# Fitting a nanobody to MAD1

An arginine lies on a strand of Nematocida MAD1, a spindle assembly checkpoint protein, amid a site of helices, loops and acidic side chains. The binder is a nanobody, numbered sequentially like the target.

Target sequence: MDRREIDELNKKMSSTIDLVGNIFGYEVKLIGNNRLAIRSLYAFDEDDVFIITVTKNGMQLDMNDYLKKFEKERKLYLDGAKSLGAFLSAVTLSLFEKNTFQ

Starting nanobody: QVQLQESGGGLVQAGGSLRLSCAGSGRTYIISRMAWFRQAPGKEREFVSSINLLNGVTVYRDSVKGRFTIARDNAANAVYLQMNSLKPEDTAVYYCAAQVVGDWEYYWGQGTQVTVSS

Predicted starting complex, target first:
């Protein structure tokens, strides 16, 4: 497989992953072999990004400045419920409400 | 390789209205998001509004909520920004920007001047 074919496959993979993410309210970008950047559809700042690291031990959110802004949701859904999906859904609803209501 | 064509800028009195349009063209891409940014002299470029073309989600800068509306135009890959109740602080060069699916880099238009006089 030549360089052009590899680049075309990578673009198709990136597009497919982003389209799937959009269904669930997040834009998704591969940023390494085992890392994803995800950004809410309701976020607009380039730094409003979560980073997920995937290892054999599971998917974990990297602590960054953006994740620190969601202390209430982290305590309830990551620490308490131990659910990445619940956390991401709670963030989506929080941002939707802020974007739609004042 | 998305090419963006902006139109609709000009001079308007405070309290007035202006509509900016942007159309994207290029090879077969799925544009995921189109946005408006603005830059006043001596200031950094700032986000104004965006629309996700896949699902219709809109986002607004707080200072323009209720005054500005972004929406899809009838043409494919086209959006407009309806700007009502304009204030002198809205004076800036307005840039259309687009993102394609899978690529978070913005493709930029050339900009159109909006001047709001008191």
């Amino acid at each position: 497989m030549d360089r052009r074919e590899i680049d075309e496959l990578n673009k198709k993979m990136s597009s497919t992953i982003d389209l799937v993410g959009n269904i669930f309210g997040y834009e998704v970008k591969l940023i390494g072999n085992n890392r994803l950047a995800i950004r809410s559809l309701y976020a607009f700042d380039e730094d409003d990004v979560f980073i997920i690291t995937v290892t054999k031990n599971g998917m974990q959110l990297d602590m960054n400045d953006y994740l620190k802004k969601f202390e209430k949701e982290r305590k309830l859904y990551l620490d308490g419920a131990k659910s990445l999906g619940a956390f991401l859904s709670a963030v989506t609803l929080s941002l939707f409400e802020k974007n739609t209501f004042q | 390789q998305v090419q963006l064509q902006e139109s609709g800028g000009g001079l308007v009195q405070a309290g007035g209205s202006l509509r900016l349009s942007c159309a994207g063209s290029g090879r077969t891409y799925i544009i995921s998001r189109m946005a408006w940014f603005r830059q006043a002299p001596g200031k950094e470029r700032e986000f104004v509004s965006s629309i996700n073309l896949l699902n219709g989600v809109t986002v607004y800068r707080d200072s323009v909520k209720g005054r500005f509306t972004i929406a899809r135009d009838n043409a494919a890959n086209a959006v407009y920004l309806q700007m009502n109740s304009l204030k002198p602080e809205d004076t800036a060069v307005y840039y259309c920007a687009a993102q394609v699916v899978g690529d978070w880099e913005y493709y930029w238009g050339q900009g159109t001047q909006v001047t709001v006089s008191s």

All structures and effects here are computed from a model's assessment of the interface, not measured. Each round edits the working design, the best binder so far. Edited residues are the binder's, and the residues they touch are the target's.

## Round 1

Arg33 in CDR1 salt-bridges Glu27, hydrogen-bonds Ala43's backbone and sits near like-charged Arg39. In CDR3, Gly102's backbone bonds Asp18, and Trp104 packs across the strands around Lys29 and Arg39. What follows from Arg33Thr, Gly102Ser and Trp104Pro?

Prediction: The modelled interface deteriorates sharply, leaving no reliable pose. Losing both charge and aromatic surface probably contributes.

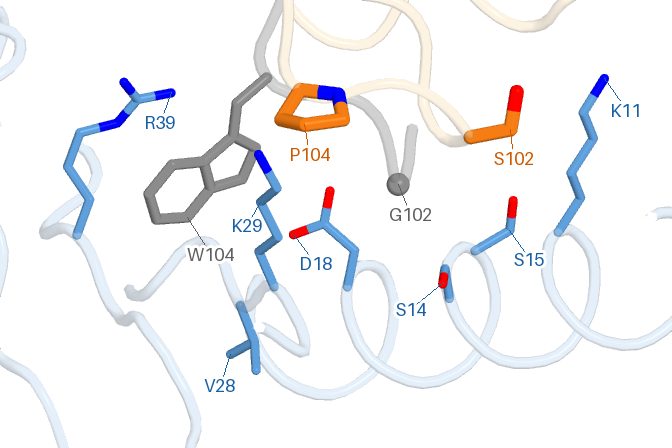
Trp104Pro and Gly102Ser, laid onto the earlier pose near Asp18, Lys29 and Arg39, with old side chains gray, new ones orange and target residues blue. The close-ups each come from a single predicted structure, whose polar contacts are dashed; the discussion ignores those that don't recur across predictions.

## Round 2

In CDR2, Leu54 packs against Leu19 and Asn22, while Asn55 grazes Asn22 and Leu41. How do Leu54Tyr and Asn55Ile fare with Arg33His, at the Glu27 bridge?

Prediction: The variant is far less likely to bind, by the model, and its placement is uncertain. Histidine, shorter and mostly neutral, may replace arginine poorly.

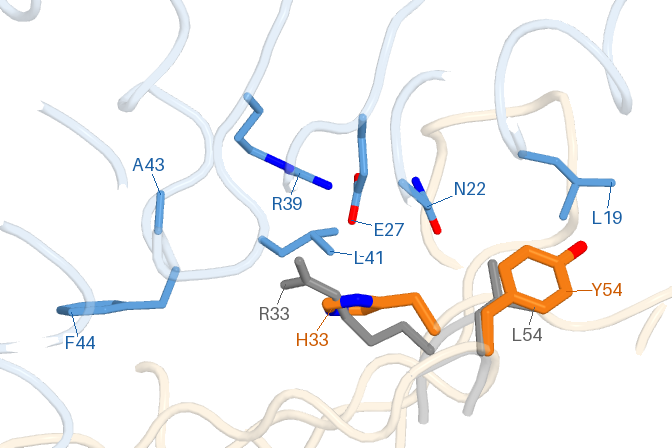
Arg33His and Leu54Tyr near Leu19, Asn22 and Glu27.

## Round 3

What if Arg33Ser removes the charge facing Glu27 while Gly102Lys adds one beside Asp18?

Prediction: Predicted binding is much worse, with no dependable pose. The added charge apparently cannot substitute for the lost one.

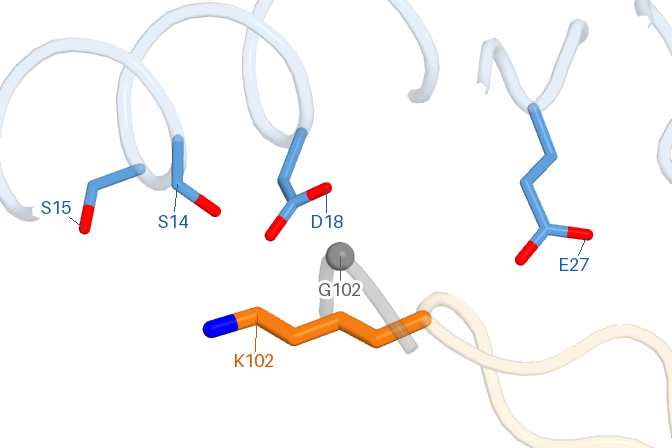
Gly102Lys near Ser14, Asp18 and Glu27.

## Round 4

Asn52 in CDR2 hydrogen-bonds Asn22. What does Asn52Met do?

Prediction: The modelled interface deteriorates greatly, and no pose is convincing. In this setting, methionine may cost a useful bond without settling into compensating packing.

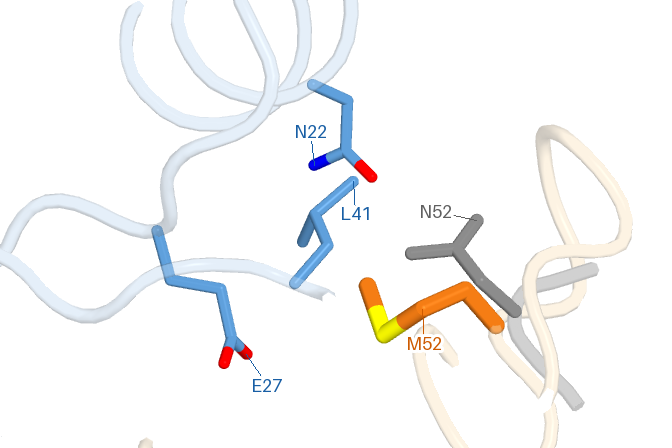
Asn52Met near Asn22, Glu27 and Leu41.

## Round 5

What happens when Asn52Gly and Gly102Gln alter the residues bonding Asn22 and Asp18?

Prediction: Predicted binding is about the same, so the working design stays. Gly52 has no steady contact, but binder Asn55 takes over Asn22. Gln102 packs on Ser14 and bonds the backbone of Val28 and Leu30, while binder Val101 loses Ser15 and Leu19. Gains and losses seem to cancel.

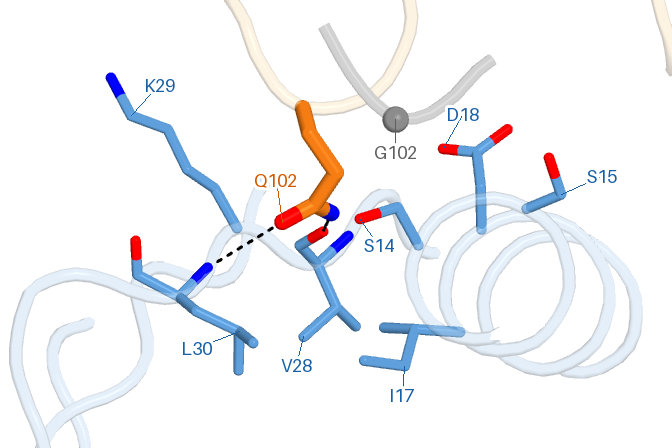
Gly102Gln near Ser14, Val28 and Leu30.

## Round 6

Val59 in CDR2 packs against Tyr42 and Phe44. How does Val59Phe fare with Arg33Gln, facing Glu27, and Gly102Gln, beside Asp18?

Prediction: Binding becomes far less likely, by the model, with no trustworthy pose. Gln102 was tolerated earlier, so crowding at 59 or lost charge at 33 seems more suspect.

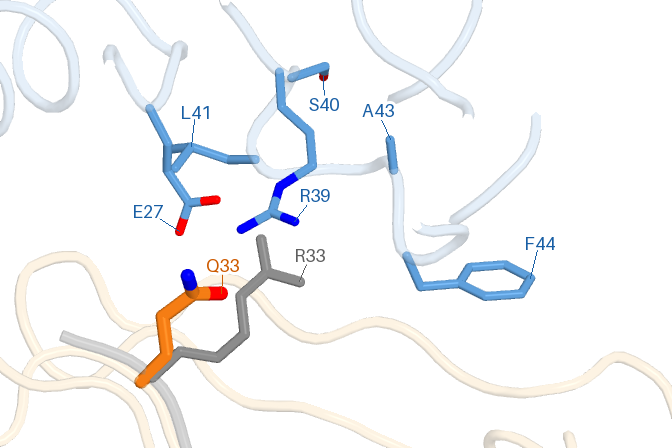
Arg33Gln, laid onto the earlier pose near Glu27 and Arg39.

## Round 7

Thr58 in CDR2 bonds Asn99 through its backbone, and Trp104 covers the strands. What comes of Thr58Ile and Trp104Tyr?

Prediction: The pair is predicted to bind much worse, and the pose is unresolved. Tyrosine's smaller ring may cover too little, though Ile58 could share the blame.

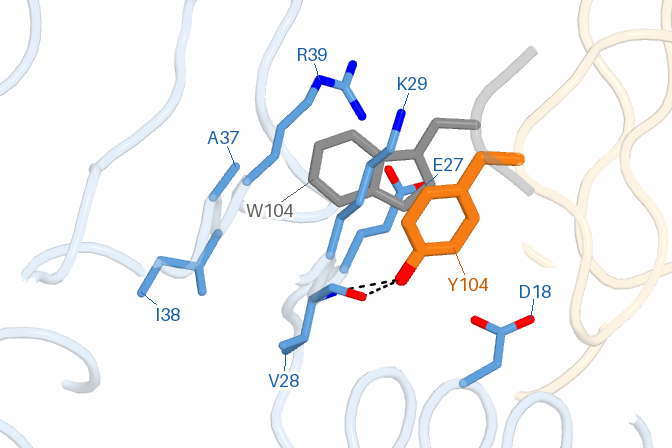
Trp104Tyr near Lys29, Ala37 and Arg39.

## Round 8

Asn52 bonds Asn22, Thr58 bonds Asn99, and Gln99 in CDR3 bonds Arg39. What do Asn52Arg, Thr58Ala and Gln99Glu do?

Prediction: The modelled interface deteriorates. Glutamate could in principle pair with Arg39, but no reliable pose emerges to explain the result.

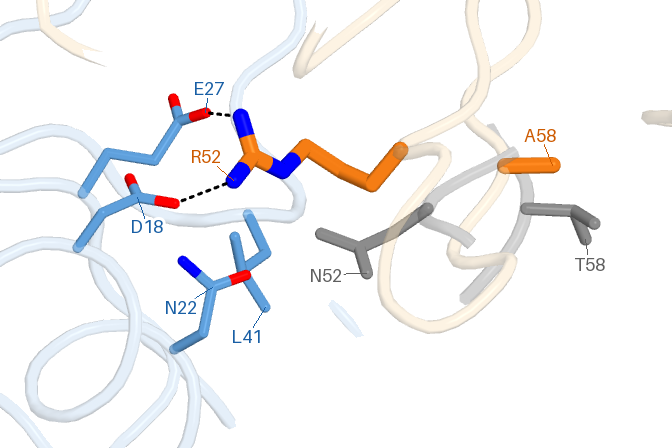
Asn52Arg and Thr58Ala, with target Asn22, Glu27 and Leu41.

## Round 9

Gly102 bonds Asp18 through its backbone. What about Gly102Asn alone?

Prediction: This variant is less likely to bind, by the model, and lacks a settled pose. Asparagine may disturb the loop without reaching the strand as glutamine did in round 5.

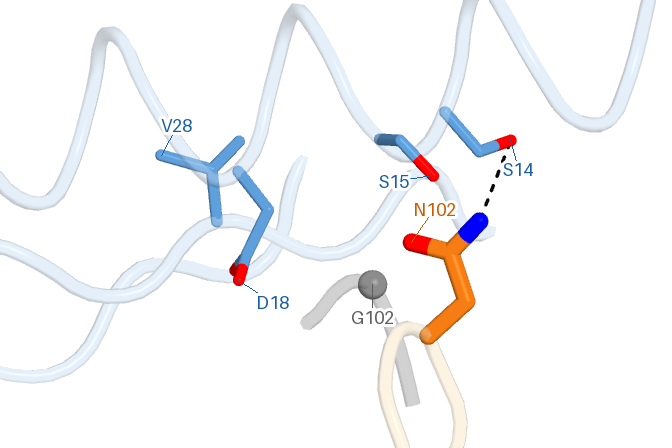
Gly102Asn near Ser14, Asp18 and Val28.

## Round 10

Asn55 only brushes Asn22 and Leu41, and Tyr106 in CDR3 has no steady partner. What follows from Asn55Ser and Tyr106Trp?

Prediction: The modelled interface improves, and both edits enter the working design. Ser55 hydrogen-bonds Asn22 and Trp106 packs on Glu46, so either may help. Binder Asn52 gains a bond to Glu27 and framework Arg61 packs on Phe44, while Arg33 trades Glu27 for Glu46.

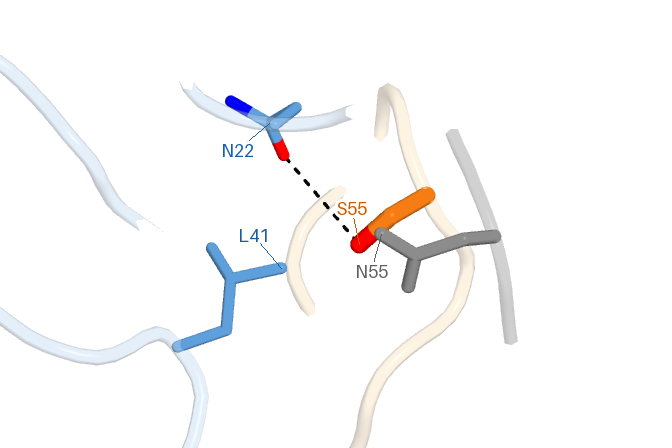
Asn55Ser near Asn22 and Leu41.

## Round 11

Asn52 now bonds both Asn22 and Glu27. How does Asn52Met fare here?

Prediction: Predicted binding is far worse, with no credible pose. Methionine cannot replace those bonds, which probably matter in this arrangement.

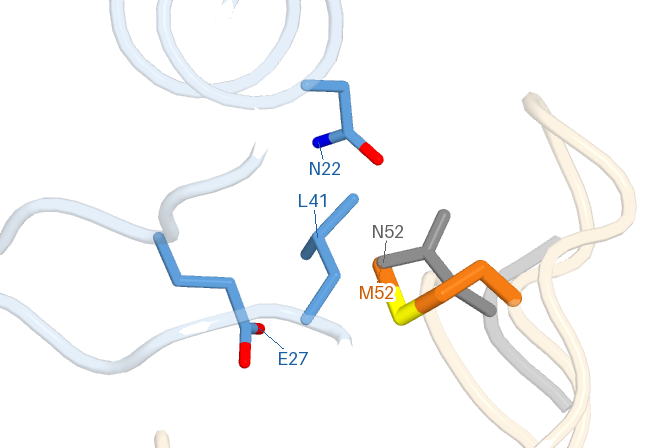
Asn52Met beside Asn22, Glu27 and Leu41.

## Round 12

Thr28 in CDR1 grazes Lys11, while Trp104 spans the strands. What do Thr28Val and Trp104Met do?

Prediction: The modelled interface deteriorates severely, and placement is uncertain. Flexible methionine probably cannot mimic a broad, flat ring, though the edits are not separated.

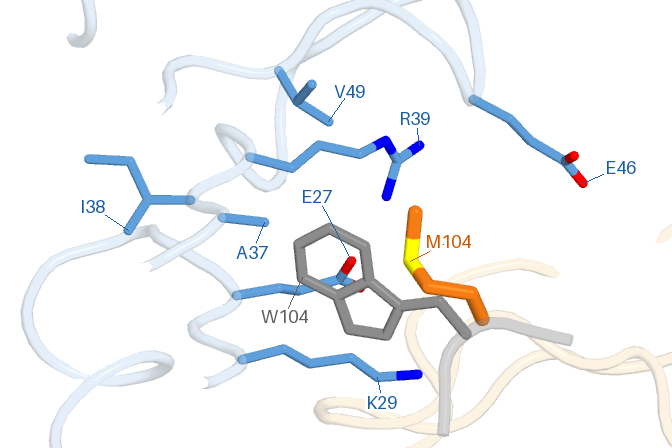
Trp104Met near Lys29, Arg39 and Val49.

## Round 13

Val57 in CDR2 packs against Leu41 and Tyr42. What is the effect of Val57Leu?

Prediction: By the model, binding is far less likely, and no firm pose remains. Both residues are hydrophobic, so shape is the likely issue: valine branches closer to the backbone.

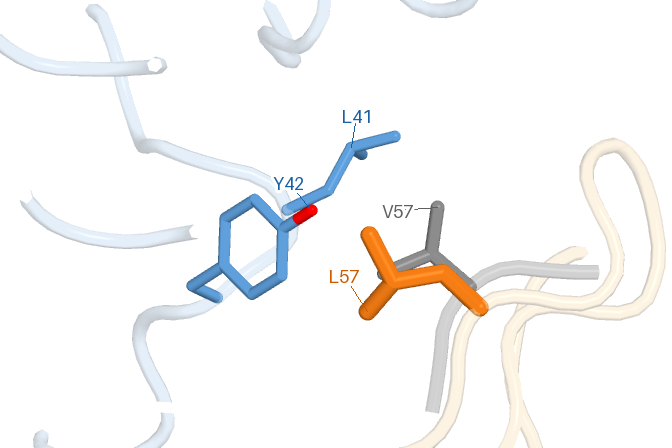
Val57Leu near Leu41 and Tyr42.

## Round 14

Val57 rests on Leu41 and Tyr42, and Val101 in CDR3 now rests on Ser14 and Asp18. What about Val57Glu with Val101Pro?

Prediction: The variant is predicted to bind much worse, without a dependable pose. Charge may be unwelcome on the hydrophobic patch, and proline may distort CDR3.

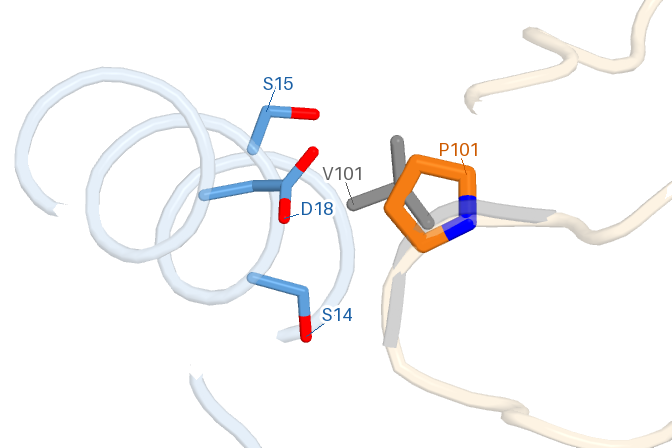
Val101Pro, laid onto the earlier pose near Ser14 and Asp18.

## Round 15

What happens when Thr58Ser trims the residue bonding Asn99 and Trp104Gly removes the ring on the strands?

Prediction: The modelled interface deteriorates drastically, leaving the pose undefined. Serine keeps the bonding backbone, so the missing ring is the likelier cause.

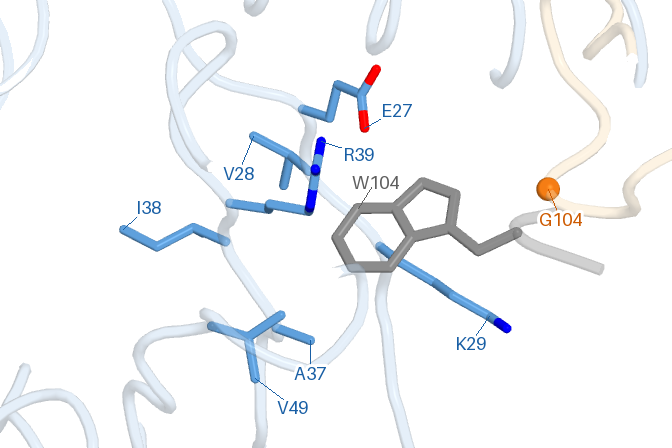
Trp104Gly near Lys29, Ile38 and Arg39.

## Round 16

In CDR1, Thr28 grazes Lys11, Ile30 grazes Ser15, and Arg33 bridges Glu46 near Arg39. How do Thr28Arg, Ile30Asp and Arg33Thr fare?

Prediction: Predicted binding is far worse. Arg28 and Asp30 find no steady partners, Thr33 hydrogen-bonds Glu27, and binder Arg61 leaves Phe44. A neutral bond may be a poor exchange for a salt bridge.

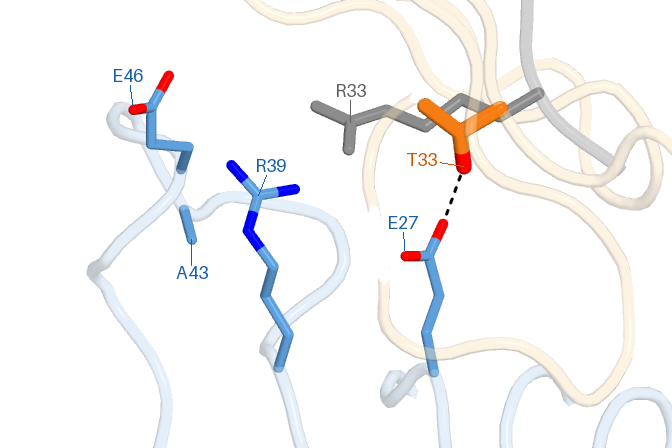
Arg33Thr near Glu27, Arg39 and Glu46.

## Round 17

Arg33 bridges Glu46, Leu53 in CDR2 has no steady contact, and Val57 packs on Leu41 and Tyr42. What comes of Arg33Lys, Leu53Arg and Val57Ile?

Prediction: The variant is more likely to bind, by the model, and becomes the working design. Lys33 bridges Glu27, Arg53 bridges Asp18, and Ile57 keeps valine's partners and branching. Binder Tyr29 gains Lys11, while Asn52 loses its hydrogen bonds. Charge pairing plausibly helps, but no edit is isolated.

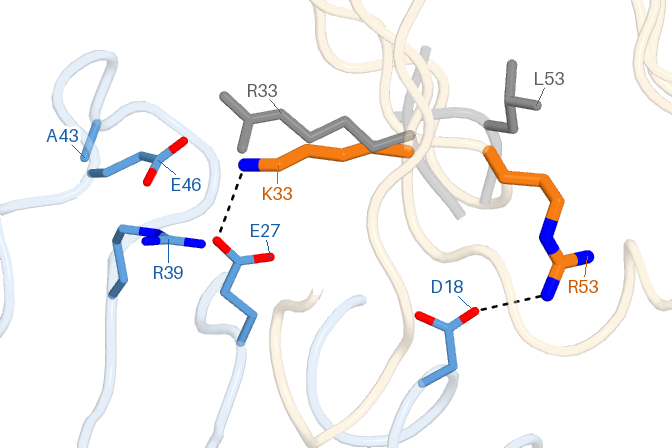
Arg33Lys and Leu53Arg near Asp18, Glu27 and Arg39.

## Round 18

Asn52 now only brushes Asn22 and Leu41. What does Asn52Met do in this setting?

Prediction: The modelled interface improves, and the edit is kept. Met52 packs on Leu41. Unlike in rounds 4 and 11, asparagine has no hydrogen bonds to lose, which probably lets hydrophobic packing pay off.

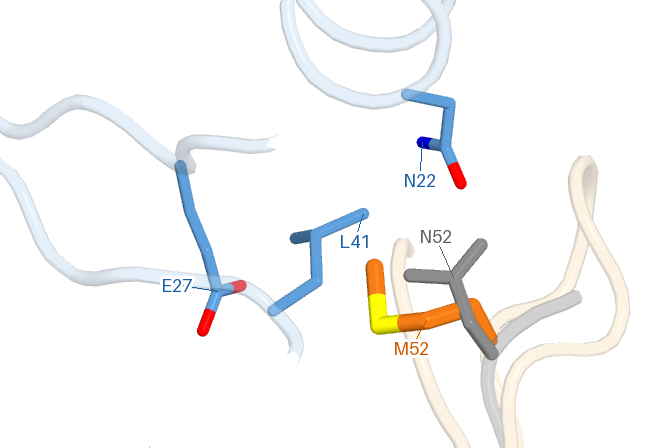
Asn52Met with Asn22, Glu27 and Leu41.

## The resulting design

The best design carries Arg33Lys, Asn52Met, Leu53Arg, Asn55Ser, Val57Ile and Tyr106Trp. It is predicted to bind far better than the start, with moderate confidence in the interface.

Final nanobody: QVQLQESGGGLVQAGGSLRLSCAGSGRTYIISKMAWFRQAPGKEREFVSSIMRLSGITVYRDSVKGRFTIARDNAANAVYLQMNSLKPEDTAVYYCAAQVVGDWEWYWGQGTQVTVSS

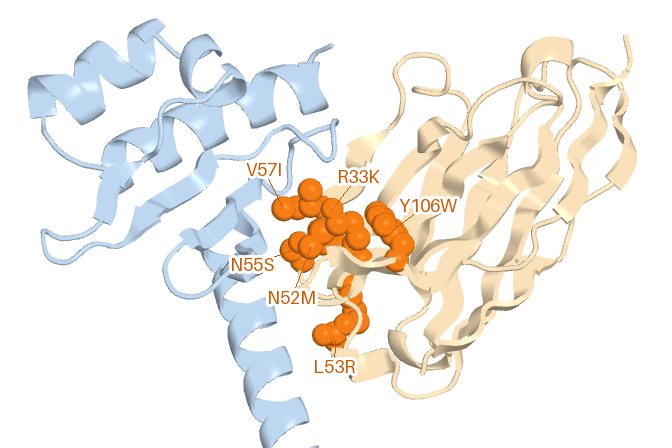
The final complex, target pale blue and binder pale orange, with side chains that differ from the start as orange spheres.

## What this target wants

The predictions favor tryptophan at binder position 104, covering the target's strands, and positive side chains at 33 and 53, facing Glu27 and Asp18. They also favor a small hydrogen-bonding residue at 55 for Asn22 and tryptophan at 106 against Glu46. All these preferences rest on combined edits.

The target's Leu41, Tyr42 and Phe44 suit hydrophobic partners: valine or isoleucine at 57, with Val59 and framework Phe47 retained. Methionine at 52 is favored only once asparagine's bonds there have gone.

The predictions discourage leucine at 57, asparagine at 102, and combinations that shrink Trp104 or neutralize position 33.